Interviewer: The target is [Ribosomal protein bS18]-alanine N-acetyltransferase from Pseudomonadota.

Target sequence: MRVAHLDAVMALEQASYEFPWTRGNFIDSLHAGYPAQLLRETPGGVPVGYYVAMAGFDEMHLLNITVAPAARRRGYARFMLDALAAHCRQVELGSLWLEVRESNTGARELYERYGFALVGRRRGYYPAQGGRREDALLMSLVVAPDEG

Starting minibinder: MTLELVPLSDPSARASAAVRAWRRARREFRRARREDGLSDDEEVEFIRELRAALLEALGLPPR

Here is the predicted structure of the unmutated complex.
Amino acid sequence: MRVAHLDAVMALEQASYEFPWTRGNFIDSLHAGYPAQLLRETPGGVPVGYYVAMAGFDEMHLLNITVAPAARRRGYARFMLDALAAHCRQVELGSLWLEVRESNTGARELYERYGFALVGRRRGYYPAQGGRREDALLMSLVVAPDEG
Amino acid sequence: MTLELVPLSDPSARASAAVRAWRRARREFRRARREDGLSDDEEVEFIRELRAALLEALGLPPR
């Protein structure tokens, strides 16, 4: 992995989250062999997002998907989800799972439109401001075989 | 403009021992519990607990 790629990921992570992953967190997940990609608007161009996932036994888990705040609403999250779903088909994993903050209405709507279904809830999973906790919604997507 | 996806991980890297143990536990649960007729809710709970345990073992904050 190149230093410039990780620097770009760290900059986006720190701009996007109150509780960002550390550089060590990314290094450790990349050494674990997780599917992870950086999205640029053009080859060699401006970094606008990234994702980190992990293959389970018969399912894929999305651990982090991030679009630069200034680049949102341009279909970049959908583009990365399409790429991850295509990877799931290639490695024969039939579903994709994620967790999302209950209050993150924009992400929930994106996932529902993409085809994710709500399958569970974890109370108090996420840290929130003032030492409070927030529920996580567990969502899953059935990944259809590639017909194309 | 053509969007570019750049791999961050080494595709030849082996999964860590923690991830491999997690995959084994998931496989064993799916096989044994499905044969016993466990509900979808029980499977979801198992996946949720395994996911949380893996993130904790890797020191990854929930996202």

Designer: All structures and binding effects here are computed predictions, not laboratory measurements.

Interviewer: What does L8H+R63L do to the binder?

Designer: It is expected to reduce affinity greatly. The binder's loop residue L8 nestles against target V9, L30 and L38, while its terminal R63 forms a salt bridge with target E13. Histidine makes the first spot more polar and leucine removes the charge from the second. Either could matter, but the variant cannot be placed reliably on the target.

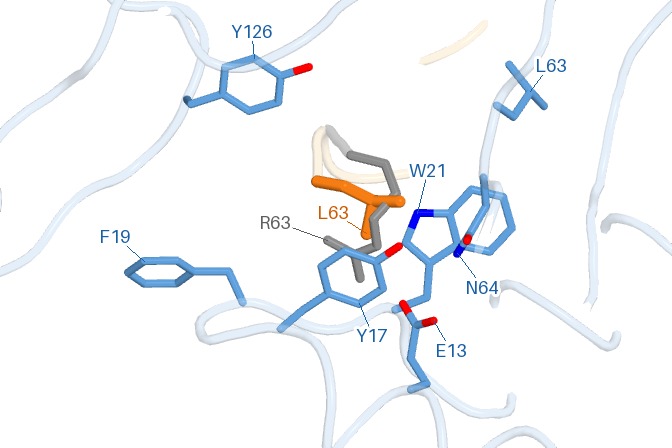
R63L near target E13, Y17 and W21, with the old side chain gray, the new one orange and target residues blue. In every panel, a dashed line is a polar contact in that particular model; the text follows the consensus of the predictions, so the two can differ.

Interviewer: What about R51V, in the binder's second helix?

Designer: Predicted affinity is lower. Arginine pairs with target E99 and hydrogen-bonds to target H61 and the L62 backbone. No dependable pose emerges with valine, which presumably lacks the reach and polarity this site needs.

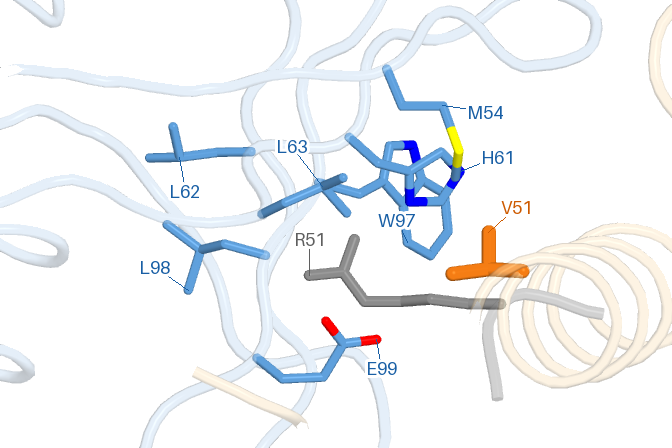
R51V beside target H61, L62 and E99.

Interviewer: And L5F+R48I?

Designer: This is predicted to stabilize the complex, and it becomes the baseline. On the binder's strand, F5 keeps leucine's contacts with target Q37, L39 and F79 and extends to M80 and A83. In the second helix, I48 gives up a hydrogen bond to the target's R121 backbone but still rests on R122 and L138, without putting a positive charge beside R122. Binder T2 also gains hydrogen bonds to target T42. Fuller packing and reduced repulsion may both contribute.

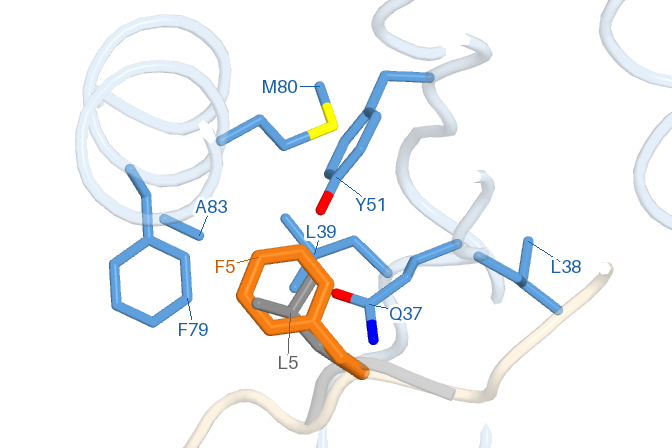
L5F among target L39, F79, M80 and A83.

Interviewer: How does R26K+R30P fare?

Designer: It is predicted to be harmful. In the baseline, both first-helix arginines lie against target F57 and pair with D58, and binder R26 also reaches target E59. The new arrangement is uncertain, but proline removes a charge and may distort the helix, while lysine offers less hydrogen bonding.

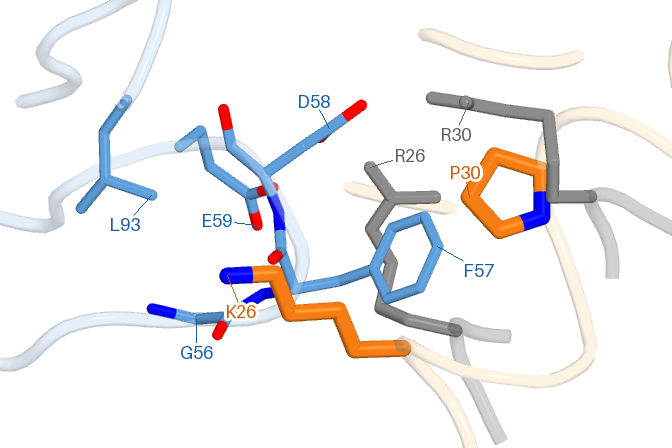
R26K+R30P overlaid on the baseline pose, near target F57, D58 and E59.

Interviewer: What happens with E4D+L8F+R51M?

Designer: Predicted affinity falls sharply, leaving no trustworthy pose. Aspartate shortens the strand side chain that pairs with target R40, phenylalanine enlarges the loop residue against target A36 and L38, and methionine cannot form a salt bridge with target E99. Their effects cannot be separated.

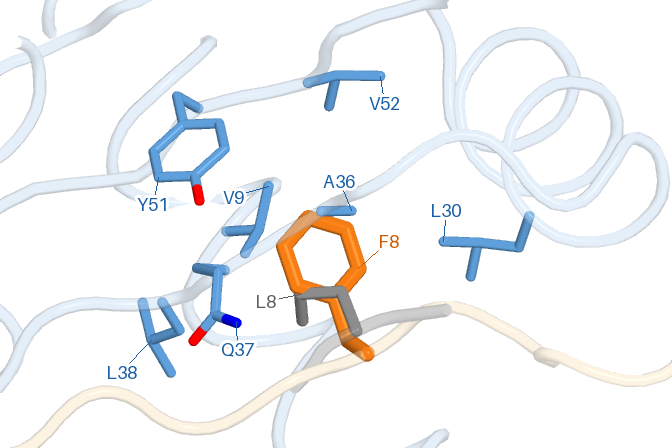
L8F near target V9, A36 and L38.

Interviewer: And E4S+V6K+P11I?

Designer: That is predicted to destabilize the complex severely. Serine removes the charge paired with target R40, and lysine adds a positive one where valine touched target H5 and R40, so repulsion is plausible, though the placement is unresolved. The binder's loop residue P11 had no consistent target contact.

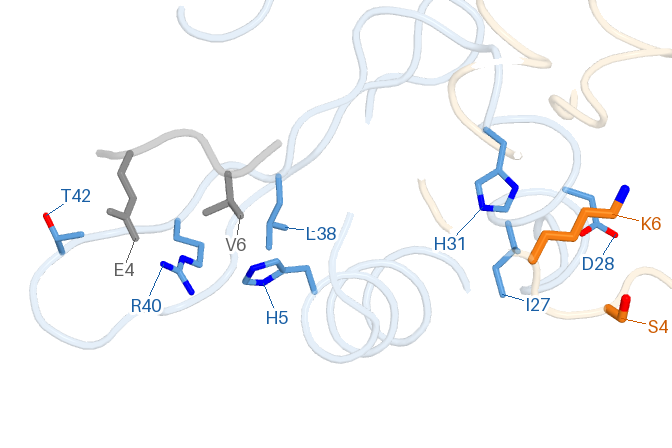
E4S+V6K overlaid on the baseline pose, near target H5, L38 and R40.

Interviewer: What about L8F+L58Y?

Designer: Predicted affinity is much lower, with no reliable pose. Binder L58, in the second helix, had no lasting contact with the target. The ring at position 8 may fit poorly against target V9, A36 and L38, although no variant tests it alone.

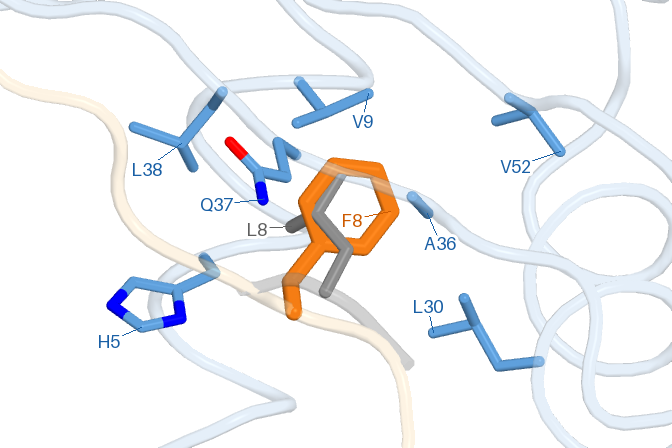
L8F beside target V9, L30 and L38.

Interviewer: What does W22F do in the first helix?

Designer: It is expected to enhance affinity greatly, and it joins the baseline. Phenylalanine touches target G56 and H61 just as tryptophan did, and binder S9 gains a hydrogen bond to the target's A36 backbone. The smaller ring may fit more comfortably, but the contacts do not explain so large a gain.

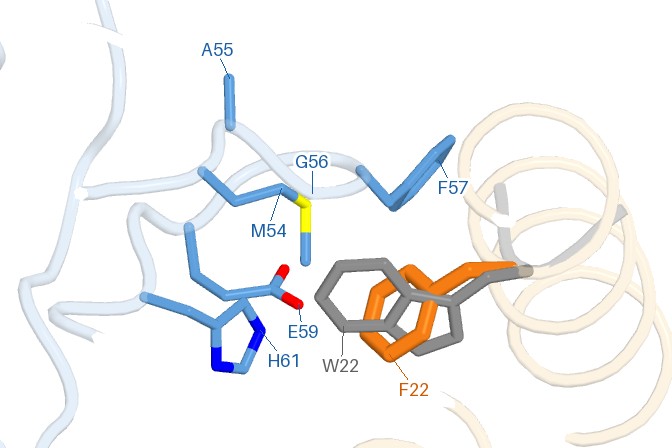
W22F beside target M54, G56 and H61.

Interviewer: How about T2Q+V44W+A52E?

Designer: The combination is predicted to be very harmful, and its binding geometry is unclear. Binder T2 had bonded to target T42 through both backbone and side chain, a geometry glutamine may not match. In the second helix, the small V44 and A52 sat against target W97 and R122 respectively. Larger replacements could crowd them, even though glutamate complements arginine's charge.

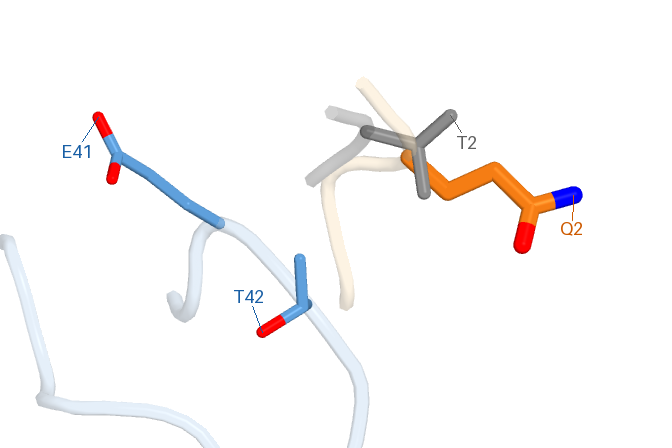
T2Q beside target E41 and T42.

Interviewer: And I48F alone?

Designer: It is expected to reduce affinity. The ring retains contact with target R122 and L138 and adds E99 and R121, but binder A52 loses touch with target R122. The extra bulk may disturb neighboring packing, so touching more residues need not help.

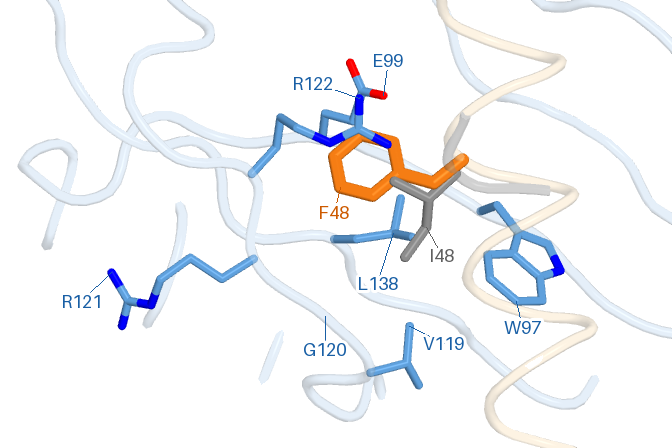
I48F among target E99, R121, R122 and L138.

Interviewer: What about I48F+R63Q?

Designer: Predicted affinity is lower than the baseline's. Binder A52 again parts from target R122. Glutamine replaces the salt bridge to target E13 with a hydrogen bond and loses target P20 and Y126, while keeping Y17, F19, W21 and N64. Since I48F is unfavorable alone, R63Q need not be responsible.

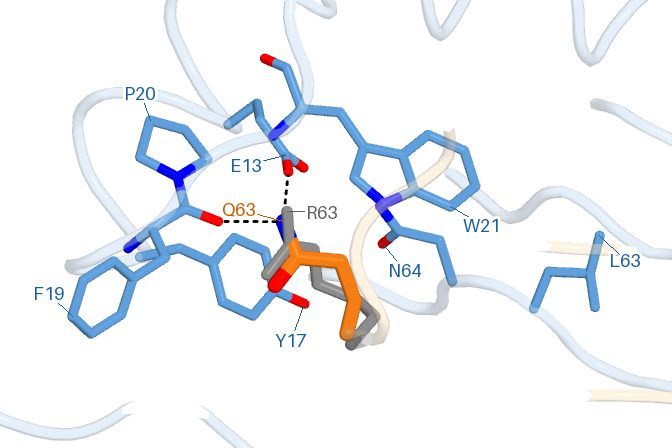
R63Q near target E13, Y17 and W21.

Interviewer: And F5L+I48F+R63Q?

Designer: This is predicted to destabilize the complex. Binder F48 and Q63 behave much as before, while leucine no longer reaches target M80 and A83. Binder T2 also loses its hydrogen bonds to target T42, suggesting that the ring at position 5 helps seat the strand.

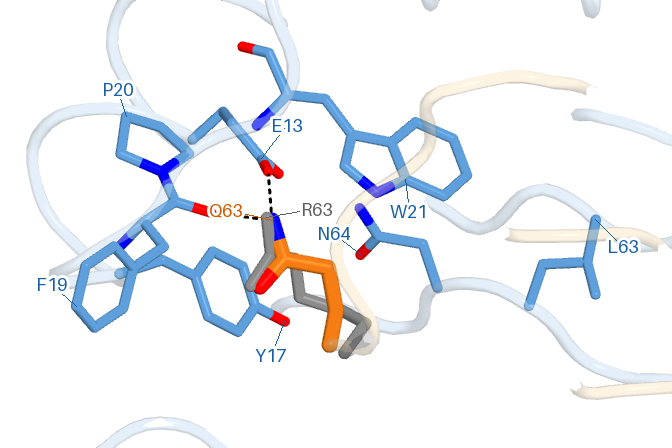
R63Q beside target E13, F19 and N64.

Interviewer: What comes of S16P+E28D+R63Q?

Designer: Predicted affinity is higher, making this the baseline. In a binder loop, proline settles against target A32 and Y34, which serine only grazed, and it may also stiffen the loop. Position 28, in the first helix, has no persistent target contact either way, and Q63 again hydrogen-bonds to target E13. Proline is an appealing explanation, but its contribution is not isolated.

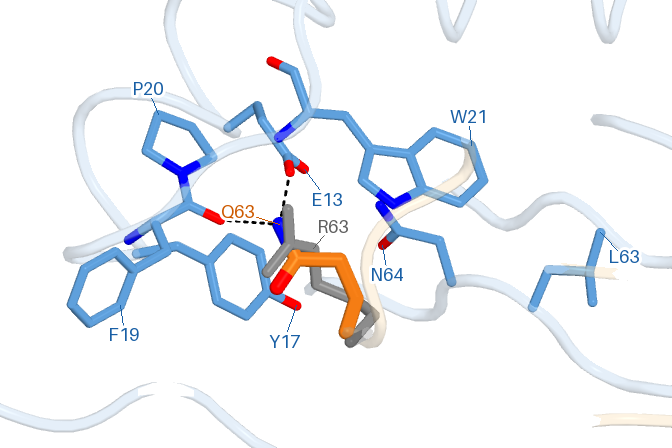
R63Q among target E13, Y17, W21 and N64.

Interviewer: How does F5N+P11Q+A52Q compare?

Designer: It is expected to reduce affinity substantially. The small, polar asparagine loses target L39, M80 and A83, and binder T2's bonds to target T42 disappear. Binder position 11 still only brushes target G33, while Q52 trades packing against target R122 for a hydrogen bond to it and contact with Y125. Lost hydrophobic packing seems the likeliest cause.

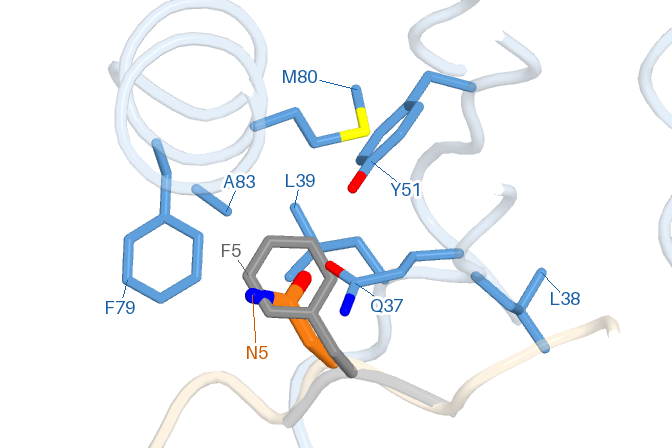
F5N near target Q37, L39 and F79.

Interviewer: And F5L+L58M?

Designer: The pair is predicted to be harmful. Methionine, like the leucine it replaces, hardly meets target Y34. Leucine at position 5 again gives up target M80 and A83, and binder T2 loses its backbone bonds to target T42, consistent with the ring supporting the strand.

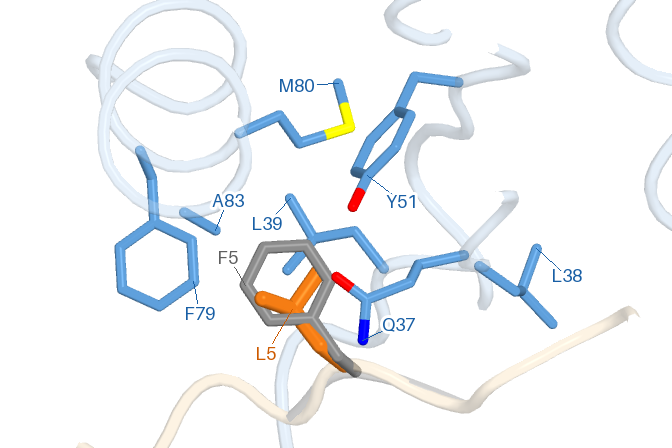
F5L beside target F79, M80 and A83.

Interviewer: What about M1Y+P7W+R26W?

Designer: Predicted affinity drops. The terminal tyrosine hydrogen-bonds to target Y76, and the strand's W7 covers target P35, A36, Q37 and H87, where proline made little contact. W26 reaches target H61 and W97 but exchanges the salt bridges to D58 and E59 for hydrogen bonds. Losing that charge, along with some bonding between binder T2 and target T42, may outweigh the added packing.

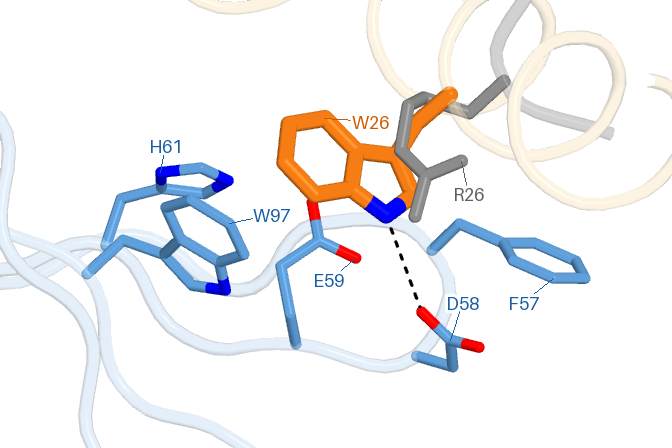
R26W among target F57, D58, E59 and W97.

Interviewer: Which design is best overall?

Designer: The one carrying L5F+S16P+W22F+E28D+R48I+R63Q. Its predicted affinity is far higher than the starting design's, and its interface is modelled with confidence.

Final sequence: MTLEFVPLSDPSARAPAAVRAFRRARRDFRRARREDGLSDDEEVEFIIELRAALLEALGLPPQ

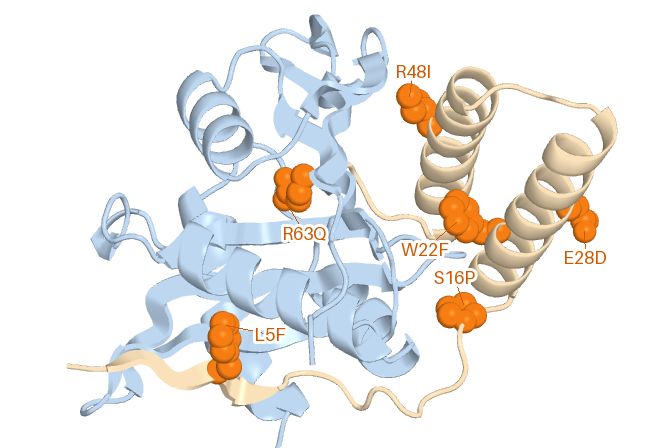
The final complex, with the target pale blue, the binder pale orange and the mutated side chains as orange spheres.

Interviewer: What does this target want from a binder?

Designer: The predictions favor a strand that pairs with the target backbone at L38, R40 and T42. Along it, they favor phenylalanine at binder position 5 for the hydrophobic patch around target F79, M80 and A83, supported by binder T2, E4, V6 and the following loop's L8.

In the helices, they favor phenylalanine over tryptophan at 22, and arginines facing acids: binder R26 and R30 at target D58, and binder R51 at target E99. Beside target R122, they lean toward compact, uncharged residues at binder positions 48 and 52. Proline at 16 and glutamine at 63 fit, though they succeed only within a combination.

The predictions argue against shrinking position 5, replacing L8, removing the helical salt bridges, or adding aromatic bulk merely to gain contacts. Only W22F, R51V and I48F are assessed alone, so the other preferences are more tentative.